Fitting a nanobody to a RelE/ParE family toxin

A surface that mixes greasy side chains with charged ones poses a chemical problem: a binder has to cover the first kind without cutting the second off from both water and a partner. The site here was such a patch, mostly helical and edged by a strand, on a bacterial type II toxin-antitoxin system toxin of the RelE/ParE family. All structures and binding effects below were computed rather than measured, so experiments might disagree.

The target: MTYRVQIQPPAAEDLDAAYRWIAERSPGSAARWLDGASRAIQTLSRFPERCPLAPEHDAFQEVIRQLLYGDYRVLFTVDGSQVRVLHVRHGARRYLTPEYSSLSDA

The starting nanobody: DVQLQASGGGSVQAGGSLRLSCVASQNISGFYFNGWYRQVPGSQRERVALILSFLFVYAGSVEGRFTISRDNAKNSIYLQMNNLKPEDSAVYYCRAGGHKEYWGQGTQVTVSS

Predicted structure:
Amino acid sequence: MTYRVQIQPPAAEDLDAAYRWIAERSPGSAARWLDGASRAIQTLSRFPERCPLAPEHDAFQEVIRQLLYGDYRVLFTVDGSQVRVLHVRHGARRYLTPEYSSLSDA
Amino acid sequence: DVQLQASGGGSVQAGGSLRLSCVASQNISGFYFNGWYRQVPGSQRERVALILSFLFVYAGSVEGRFTISRDNAKNSIYLQMNNLKPEDSAVYYCRAGGHKEYWGQGTQVTVSS
């Protein structure tokens, strides 16, 4: 079964911010990182439920999974035949909670 | 330094279509962030559609109606807007960039009911 992978606006902002942070130090590394992150995200079109539940699952009482790419966590949900990518966060950042952010997309 | 020229805006009745174009002054094949934003007076600029590397991102309000595309040979980014609604009325700005970020000056879209 092939899923339609949808990048939600907050996740796009996360990717943009991470790219810019890396690029200030190394534009070449930022390009390679974004390309690799994009390829990893596209793998969610098949067997997305292979990815384990994210720690955020407990805080939000929602089925939220994570895909690891290097030092980053890709947070997503599976809804029917869609994968909705909610956030891309550096693993050293604290986990999302309802008090700090919304998982709802725009 | 890259210049972006946005065009293709105009007035259209609800249900109509428009195609926006953004032409860059130089090669954009190495740019990883290409997209369209829009702004209604008094509001923050909102993300409409992006190409991130080879991923496509749409705001929920436009998904299924708008299609972003890129033509590297023409140094251009396009936004095909179908089934337009009055809520789509705004100034549309194109963005392109990689290490540095560039913005066009905008093109007005007005959708009347």

Residues are numbered sequentially along each chain, without an antibody scheme. Each step mutated the baseline, the best design up to that point.

Step 1. The binder's Ala59, in CDR2, which only grazed the target's Pro9, was changed to Gly. Per the model, this probably did not alter affinity. Gly59 made no lasting contact, suggesting that the methyl group had contributed little. The baseline stood.

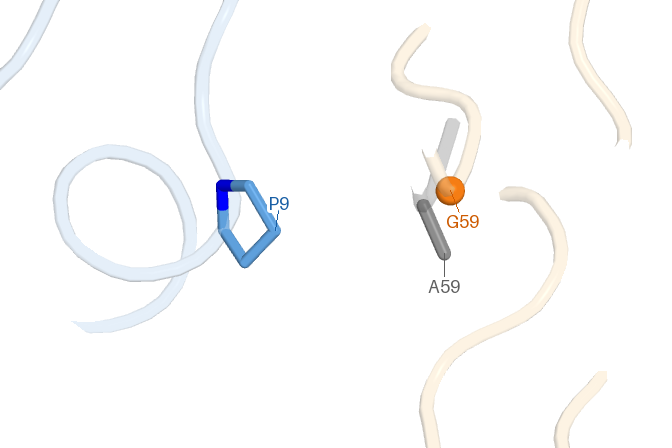
Ala59 to Gly near Pro9, with the old side chain gray, the new one orange and target residues blue. These views use one predicted model apiece and draw its polar contacts as dashes; only those that persist from model to model count as bonds in the text.

Step 2. Glu101 in CDR3, which lay against the target's Arg20 and formed a salt bridge with it, became His. The predicted consequence was preserved binding. His101 still leaned on Arg20 and hydrogen-bonded to it, so a negative charge seemed dispensable here. The mutation was not kept.

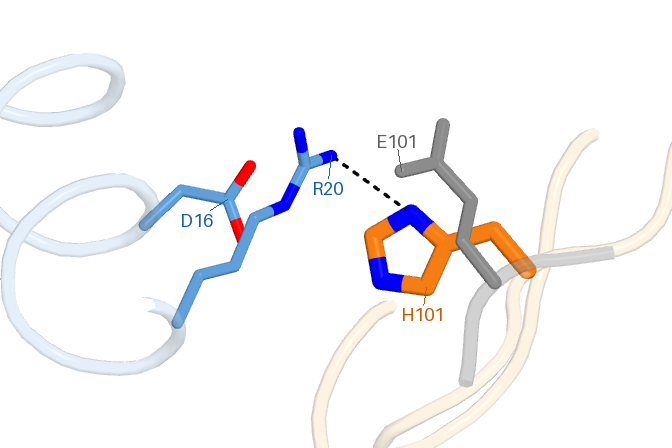
Glu101 to His, with the target's Asp16 and Arg20.

Step 3. Val57 in CDR2, resting on the target's Ile7 and Ala12, became Ser. In this binder, that was a predicted improvement, and it entered the baseline. Ser57 stayed against Ile7 and added a hydrogen bond to its backbone. Strand edges often offer unpaired backbone groups, and satisfying one probably outweighed the lost Ala12 contact.

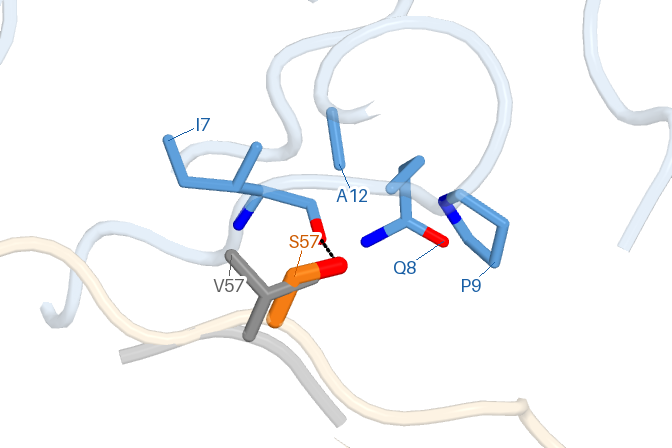
Val57 to Ser, with the target's Ile7, Gln8, Pro9 and Ala12.

Step 4. Phe54 in CDR2, which covered the target's Ser38, Arg39 and Gln42, became Ile. The model indicated that this probably boosted affinity, and it was carried forward. Ile54 touched the same residues, so the contacts did not explain the gain.

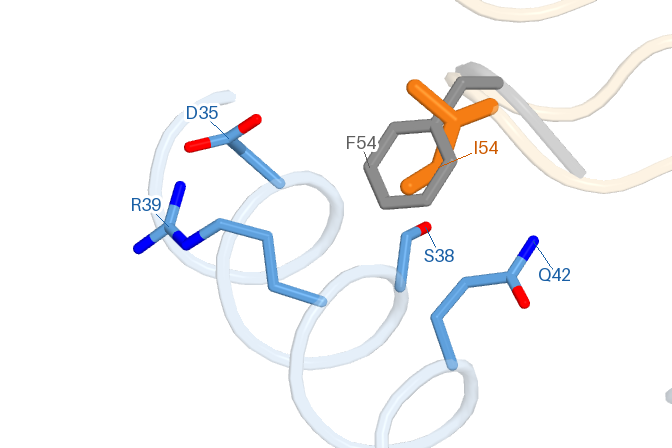
Phe54 to Ile, with the target's Asp35, Ser38, Arg39 and Gln42.

Step 5. Ile54 to Val was paired with Arg95 to Ala. Ile54 had lain on the target's Ser38, Arg39 and Gln42, while Arg95, in CDR3, had formed a salt bridge with Asp16 close to the like-charged Arg20. The computed consequence was greatly weakened binding, and both were discarded. Val54 kept its neighbors, but Ala95 reached nothing, and the binder's Phe33 lost its hold on Asp16, Tyr19 and Leu34. The missing salt bridge was a plausible cause, though neither mutation was tested alone.

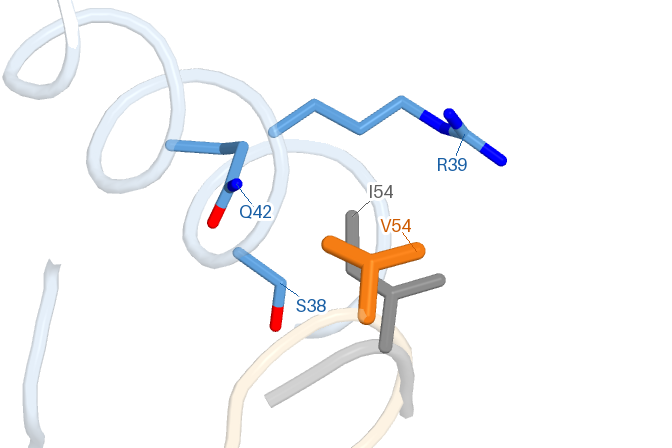
Ile54 to Val, with the target's Ser38, Arg39 and Gln42.

Step 6. Phe33 in CDR1, set against the target's Asp16, Tyr19 and Leu34, became Met, and Tyr58 in CDR2, which brushed Ile7 and Pro9, became Trp. Together they were a predicted setback and were dropped. Met33 retained only Asp16, Trp58 stayed marginal, and the binder's Arg95 lost its salt bridge. Disruption around Asp16 and Tyr19 may have been responsible.

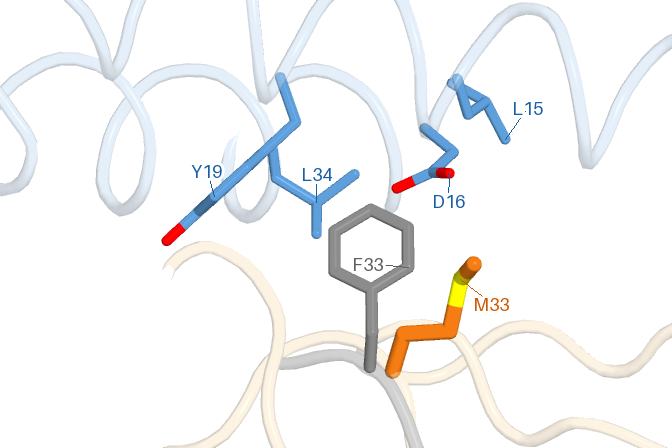
Phe33 to Met, with the target's Leu15, Asp16, Tyr19 and Leu34.

Step 7. Phe33, still on the target's Asp16, Tyr19 and Leu34, became Val, while Glu101, which had no stable contact in this baseline, became Gln. According to the model, the pair probably raised affinity, and both were kept. Val33 touched only Tyr19 and Gln101 grazed Arg20, but the binder's Leu52 gained contact with Asp16 and a backbone hydrogen bond to Ser38. A smaller residue at 33 may have let CDR2 settle closer, although the credit could not be divided.

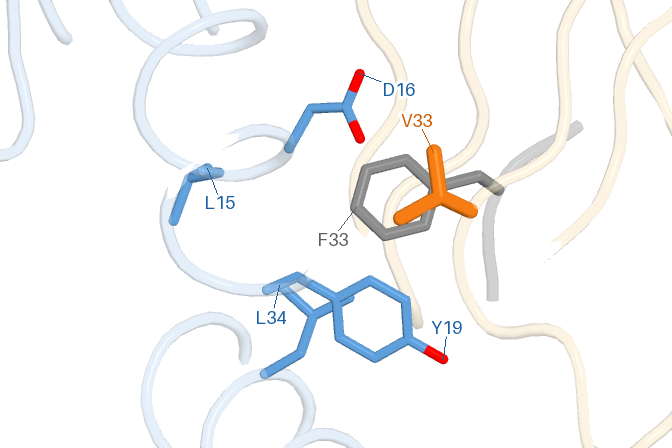
Phe33 to Val, with the target's Leu15, Asp16, Tyr19 and Leu34.

Step 8. Gly98 in CDR3, just within reach of the target's Tyr19, became Leu. The expected consequence was unchanged binding, and the baseline stayed. Leu98 settled on Tyr19 while the binder's Leu55 lost Gln42, perhaps an even trade.

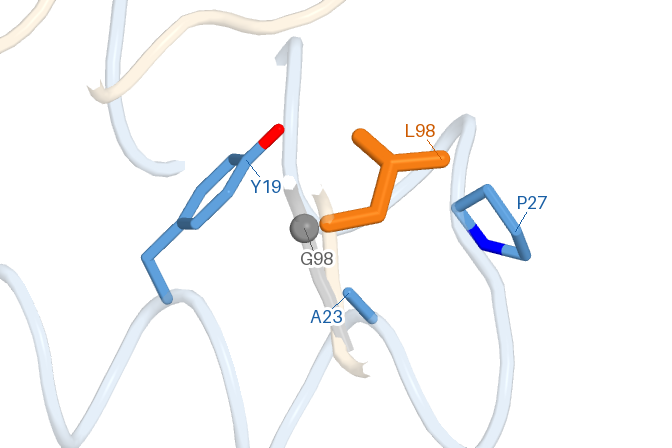
Gly98 to Leu, with the target's Tyr19, Ala23 and Pro27.

Step 9. His99 in CDR3, lightly touching the target's Ala23, became Arg. This was a neutral change for predicted binding and was not adopted. Arg99 lay against Pro27 with no salt bridge, so its charge apparently had little to do.

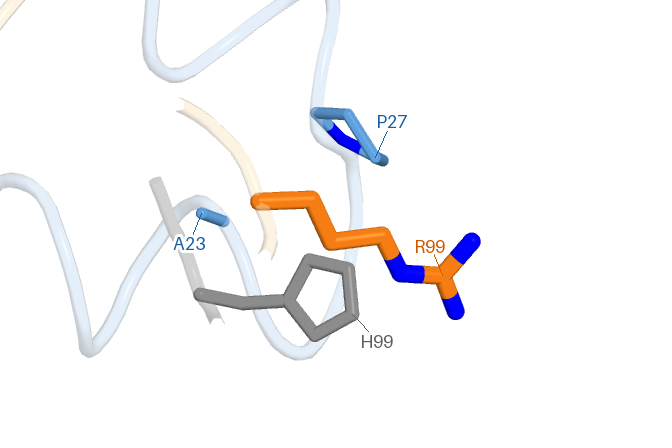
His99 to Arg, with the target's Ala23 and Pro27 and the old binder laid onto the new pose.

Step 10. Tyr32 in CDR1, which rested on the target's Tyr19 and Ala31, became Arg. Per the model, this probably increased affinity, and it joined the baseline. Arg32 kept both contacts, extended to Leu34 and Asp35, formed a salt bridge with Asp35, and hydrogen-bonded to Tyr19 through its backbone. Arginine likely suited this mixed patch because its hydrocarbon stem could cover nonpolar surface while its tip met the acid.

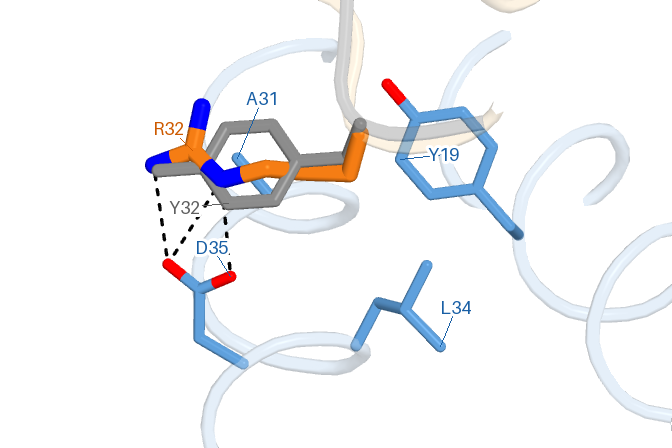
Tyr32 to Arg, with the target's Tyr19, Ala31, Leu34 and Asp35.

Step 11. Phe31 to Leu in CDR1 came with Gly98 to Pro. Both old residues had skimmed the target's Tyr19, and Gly98 also Arg20 and Ala23. The modelled consequence was much weaker binding, so neither was retained. Pro98 pressed on those same neighbors and Leu31 lost touch, while the binder's Arg32 came away from Tyr19 and Ala31. A stiffened CDR3 or a smaller residue at 31 could have unseated it.

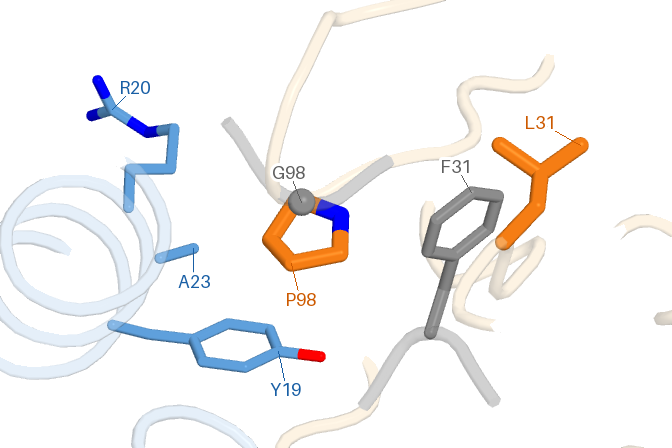
Gly98 to Pro and Phe31 to Leu, with the target's Tyr19, Arg20 and Ala23.

Step 12. Val33, sitting on the target's Tyr19, became Tyr. This was a setback for predicted binding, and Val stayed. Tyr33 met Asp16 instead, while the binder's Arg32 lost Tyr19 and Leu52 lost Ala12. The ring probably crowded its neighbors, consistent with the gain in step 7, when Phe left this position.

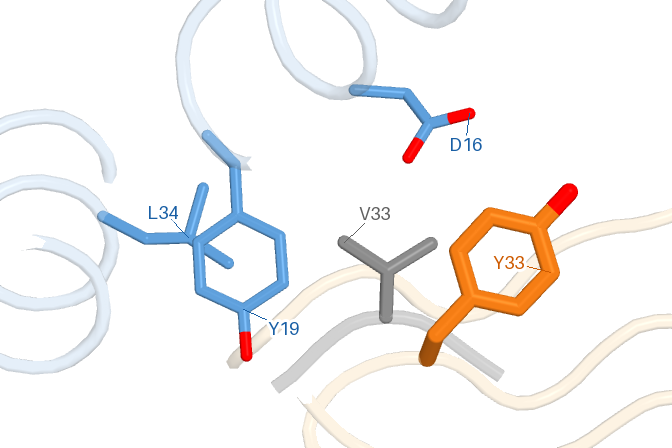
Val33 to Tyr, with the target's Asp16, Tyr19 and Leu34.

Step 13. Ser53 in CDR2, which touched the target's Leu34 and hydrogen-bonded to Asp35, became Leu. By the model's estimate, this probably lowered affinity sharply, and it was rejected. Leu53 lay on Asp35 and Ser38 with no hydroxyl to offer, and the backbone hydrogen bonds of the binder's Arg32 and Leu52 disappeared. Greasy bulk against a carboxylate likely both deprived it of a partner and displaced the loops.

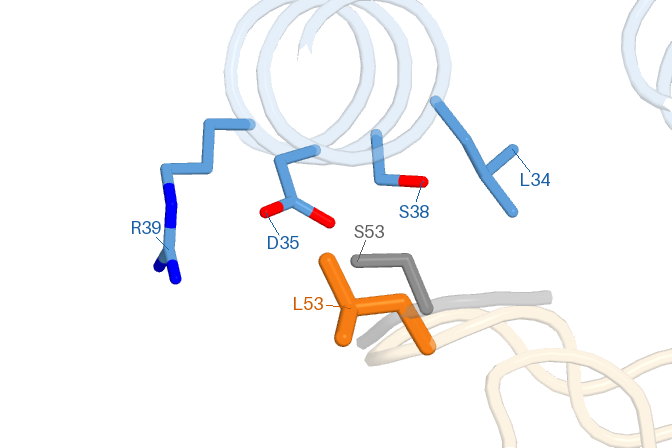
Ser53 to Leu, with the target's Leu34, Asp35, Ser38 and Arg39.

Step 14. His99, by now resting on the target's Ala23 and Glu24, became Tyr. The predicted consequence was binding much as before, and His remained. Tyr99 covered the same residues. Together with step 9, this suggested a tolerant position.

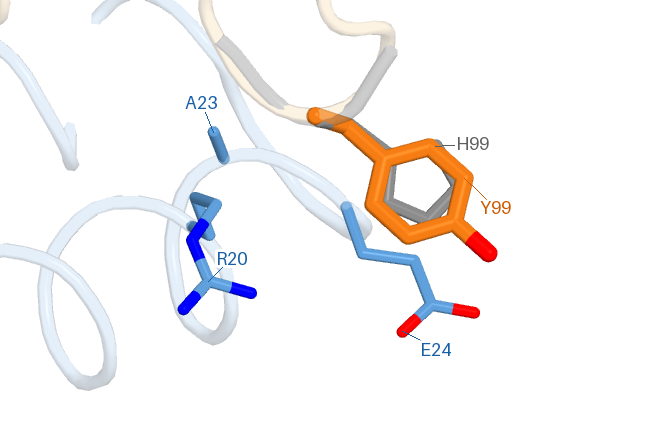
His99 to Tyr, with the target's Arg20, Ala23 and Glu24.

Step 15. Leu50 in CDR2, in faint contact with the target's Ala12, became Val. The change was computed to be neutral and was left out. Val50 was equally peripheral, and a new salt bridge from the binder's Arg47 to Asp16 brought no evident benefit.

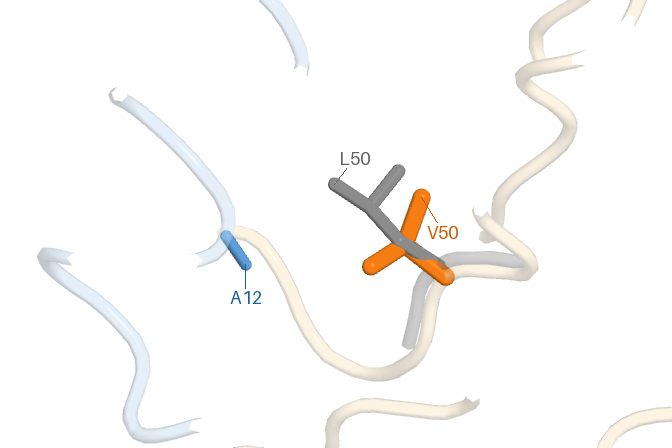
Leu50 to Val, with the target's Ala12.

Step 16. Arg32 to Leu was combined with Leu55 to Ala. Arg32 had spanned the target's Tyr19, Ala31, Leu34 and Asp35, and Leu55, in CDR2, had nestled among Ile7, Ser38, Ile41 and Gln42. Per the model, the pair probably reduced affinity severely, and the baseline held. Neither replacement kept a stable contact, and the nanobody shifted on the target. It had likely lost two anchors, though their separate costs were unknown.

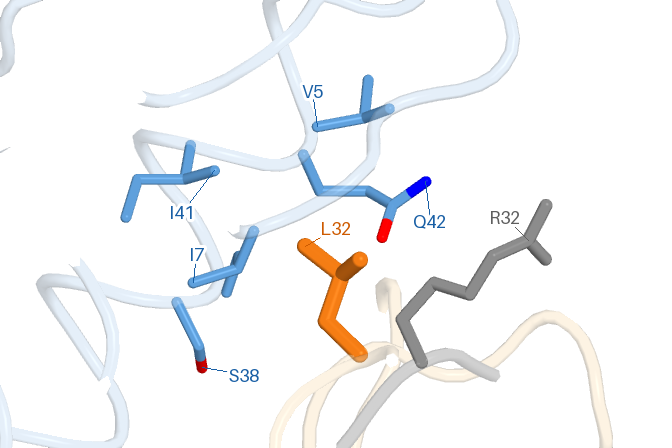
Arg32 to Leu, with the target's Val5, Ile7, Ser38, Ile41 and Gln42 and the old binder laid onto the new pose.

Step 17. Phe31, at the fringe of the target's Tyr19, became Lys, and Arg95, paired with Asp16, became Gly. The expected consequence was weakened binding, and both were set aside. Lys31 remained at the fringe, while Gly95 touched nothing. The binder's Arg47 took up a salt bridge with Asp16, apparently without making up the loss.

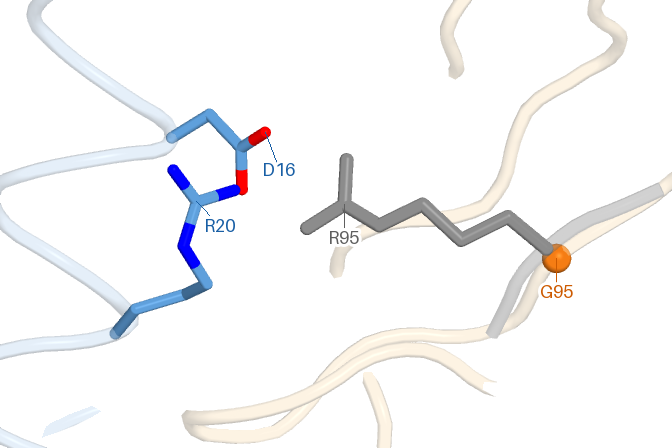
Arg95 to Gly, with the target's Asp16 and Arg20.

Step 18. Arg32, lying across the target's Tyr19, Ala31 and Leu34 and paired with Asp35, became Phe. On its own, this was a predicted setback, so Arg stayed. Phe32 reached only Tyr19 and Ala31, like the original Tyr. A ring could cover the near part of the patch but probably could not replace arginine's reach and charge.

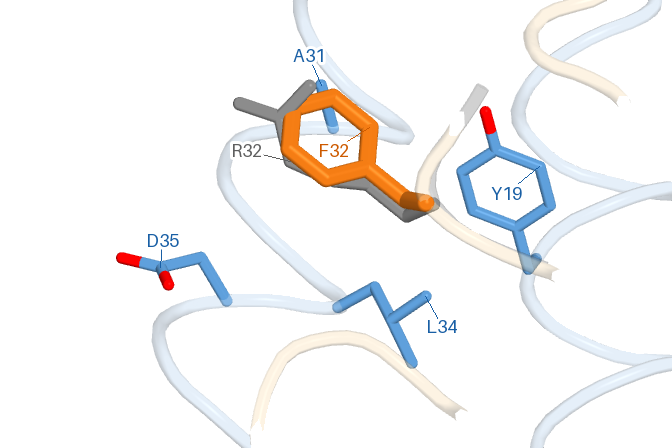
Arg32 to Phe, with the target's Tyr19, Ala31, Leu34 and Asp35.

Step 19. Arg95, the partner of the target's Asp16, became Leu, and Gln101, which lay on Arg20, became Asn. The model suggested that these probably lowered affinity, and neither was kept. Asn101 hydrogen-bonded to Arg20, but Leu95 made no steady contact, and the binder's Arg32 lost its hydrogen bond to Tyr19. As in steps 5 and 17, the Arg95 salt bridge was the common suspect, though never isolated.

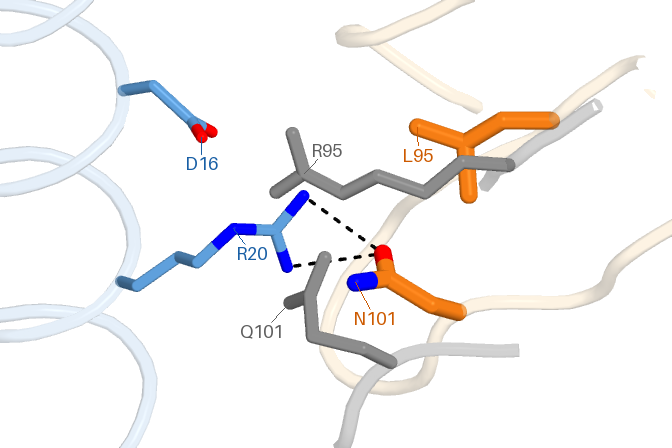
Arg95 to Leu and Gln101 to Asn, with the target's Asp16 and Arg20.

The best design was therefore the one from step 10, carrying Tyr32 to Arg, Phe33 to Val, Phe54 to Ile, Val57 to Ser and Glu101 to Gln. Its interface was modelled with confidence, and its predicted binding was far better than the starting nanobody's.

The final sequence: DVQLQASGGGSVQAGGSLRLSCVASQNISGFRVNGWYRQVPGSQRERVALILSILFSYAGSVEGRFTISRDNAKNSIYLQMNNLKPEDSAVYYCRAGGHKQYWGQGTQVTVSS

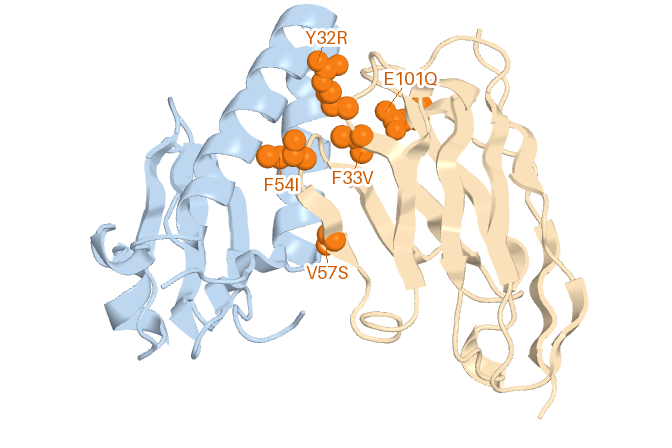
The final complex, with the target pale blue, the binder pale orange and side chains that differ from the start as orange spheres.

For this target, the predictions favored polar partners for its acids, arranged around compact nonpolar packing. The target's Asp35 was best served by Arg at binder position 32 and a small hydrogen-bonding Ser at 53. Asp16 appeared to want Arg95, despite nearby Arg20, and Glu13 paired with the framework's Arg47, which was never varied. At the strand edge, Ser57 bonded to the backbone of the target's Ile7, and the binder's Glu63 to Gln6.

The favored packing came from the binder's Val33 on Tyr19, Leu52 on Ala12 and Leu15, Ile54 along Ser38, Arg39 and Gln42, and Leu55 against Ile7 and Ile41. Binder positions 50, 59, 99 and 101 tolerated the single mutations tried. The predictions argued against rings at 32, 33 and 54 and greasy bulk at 53. On the weaker evidence of paired mutations, they also discouraged removing Arg95, shrinking Leu55 or placing Pro at 98.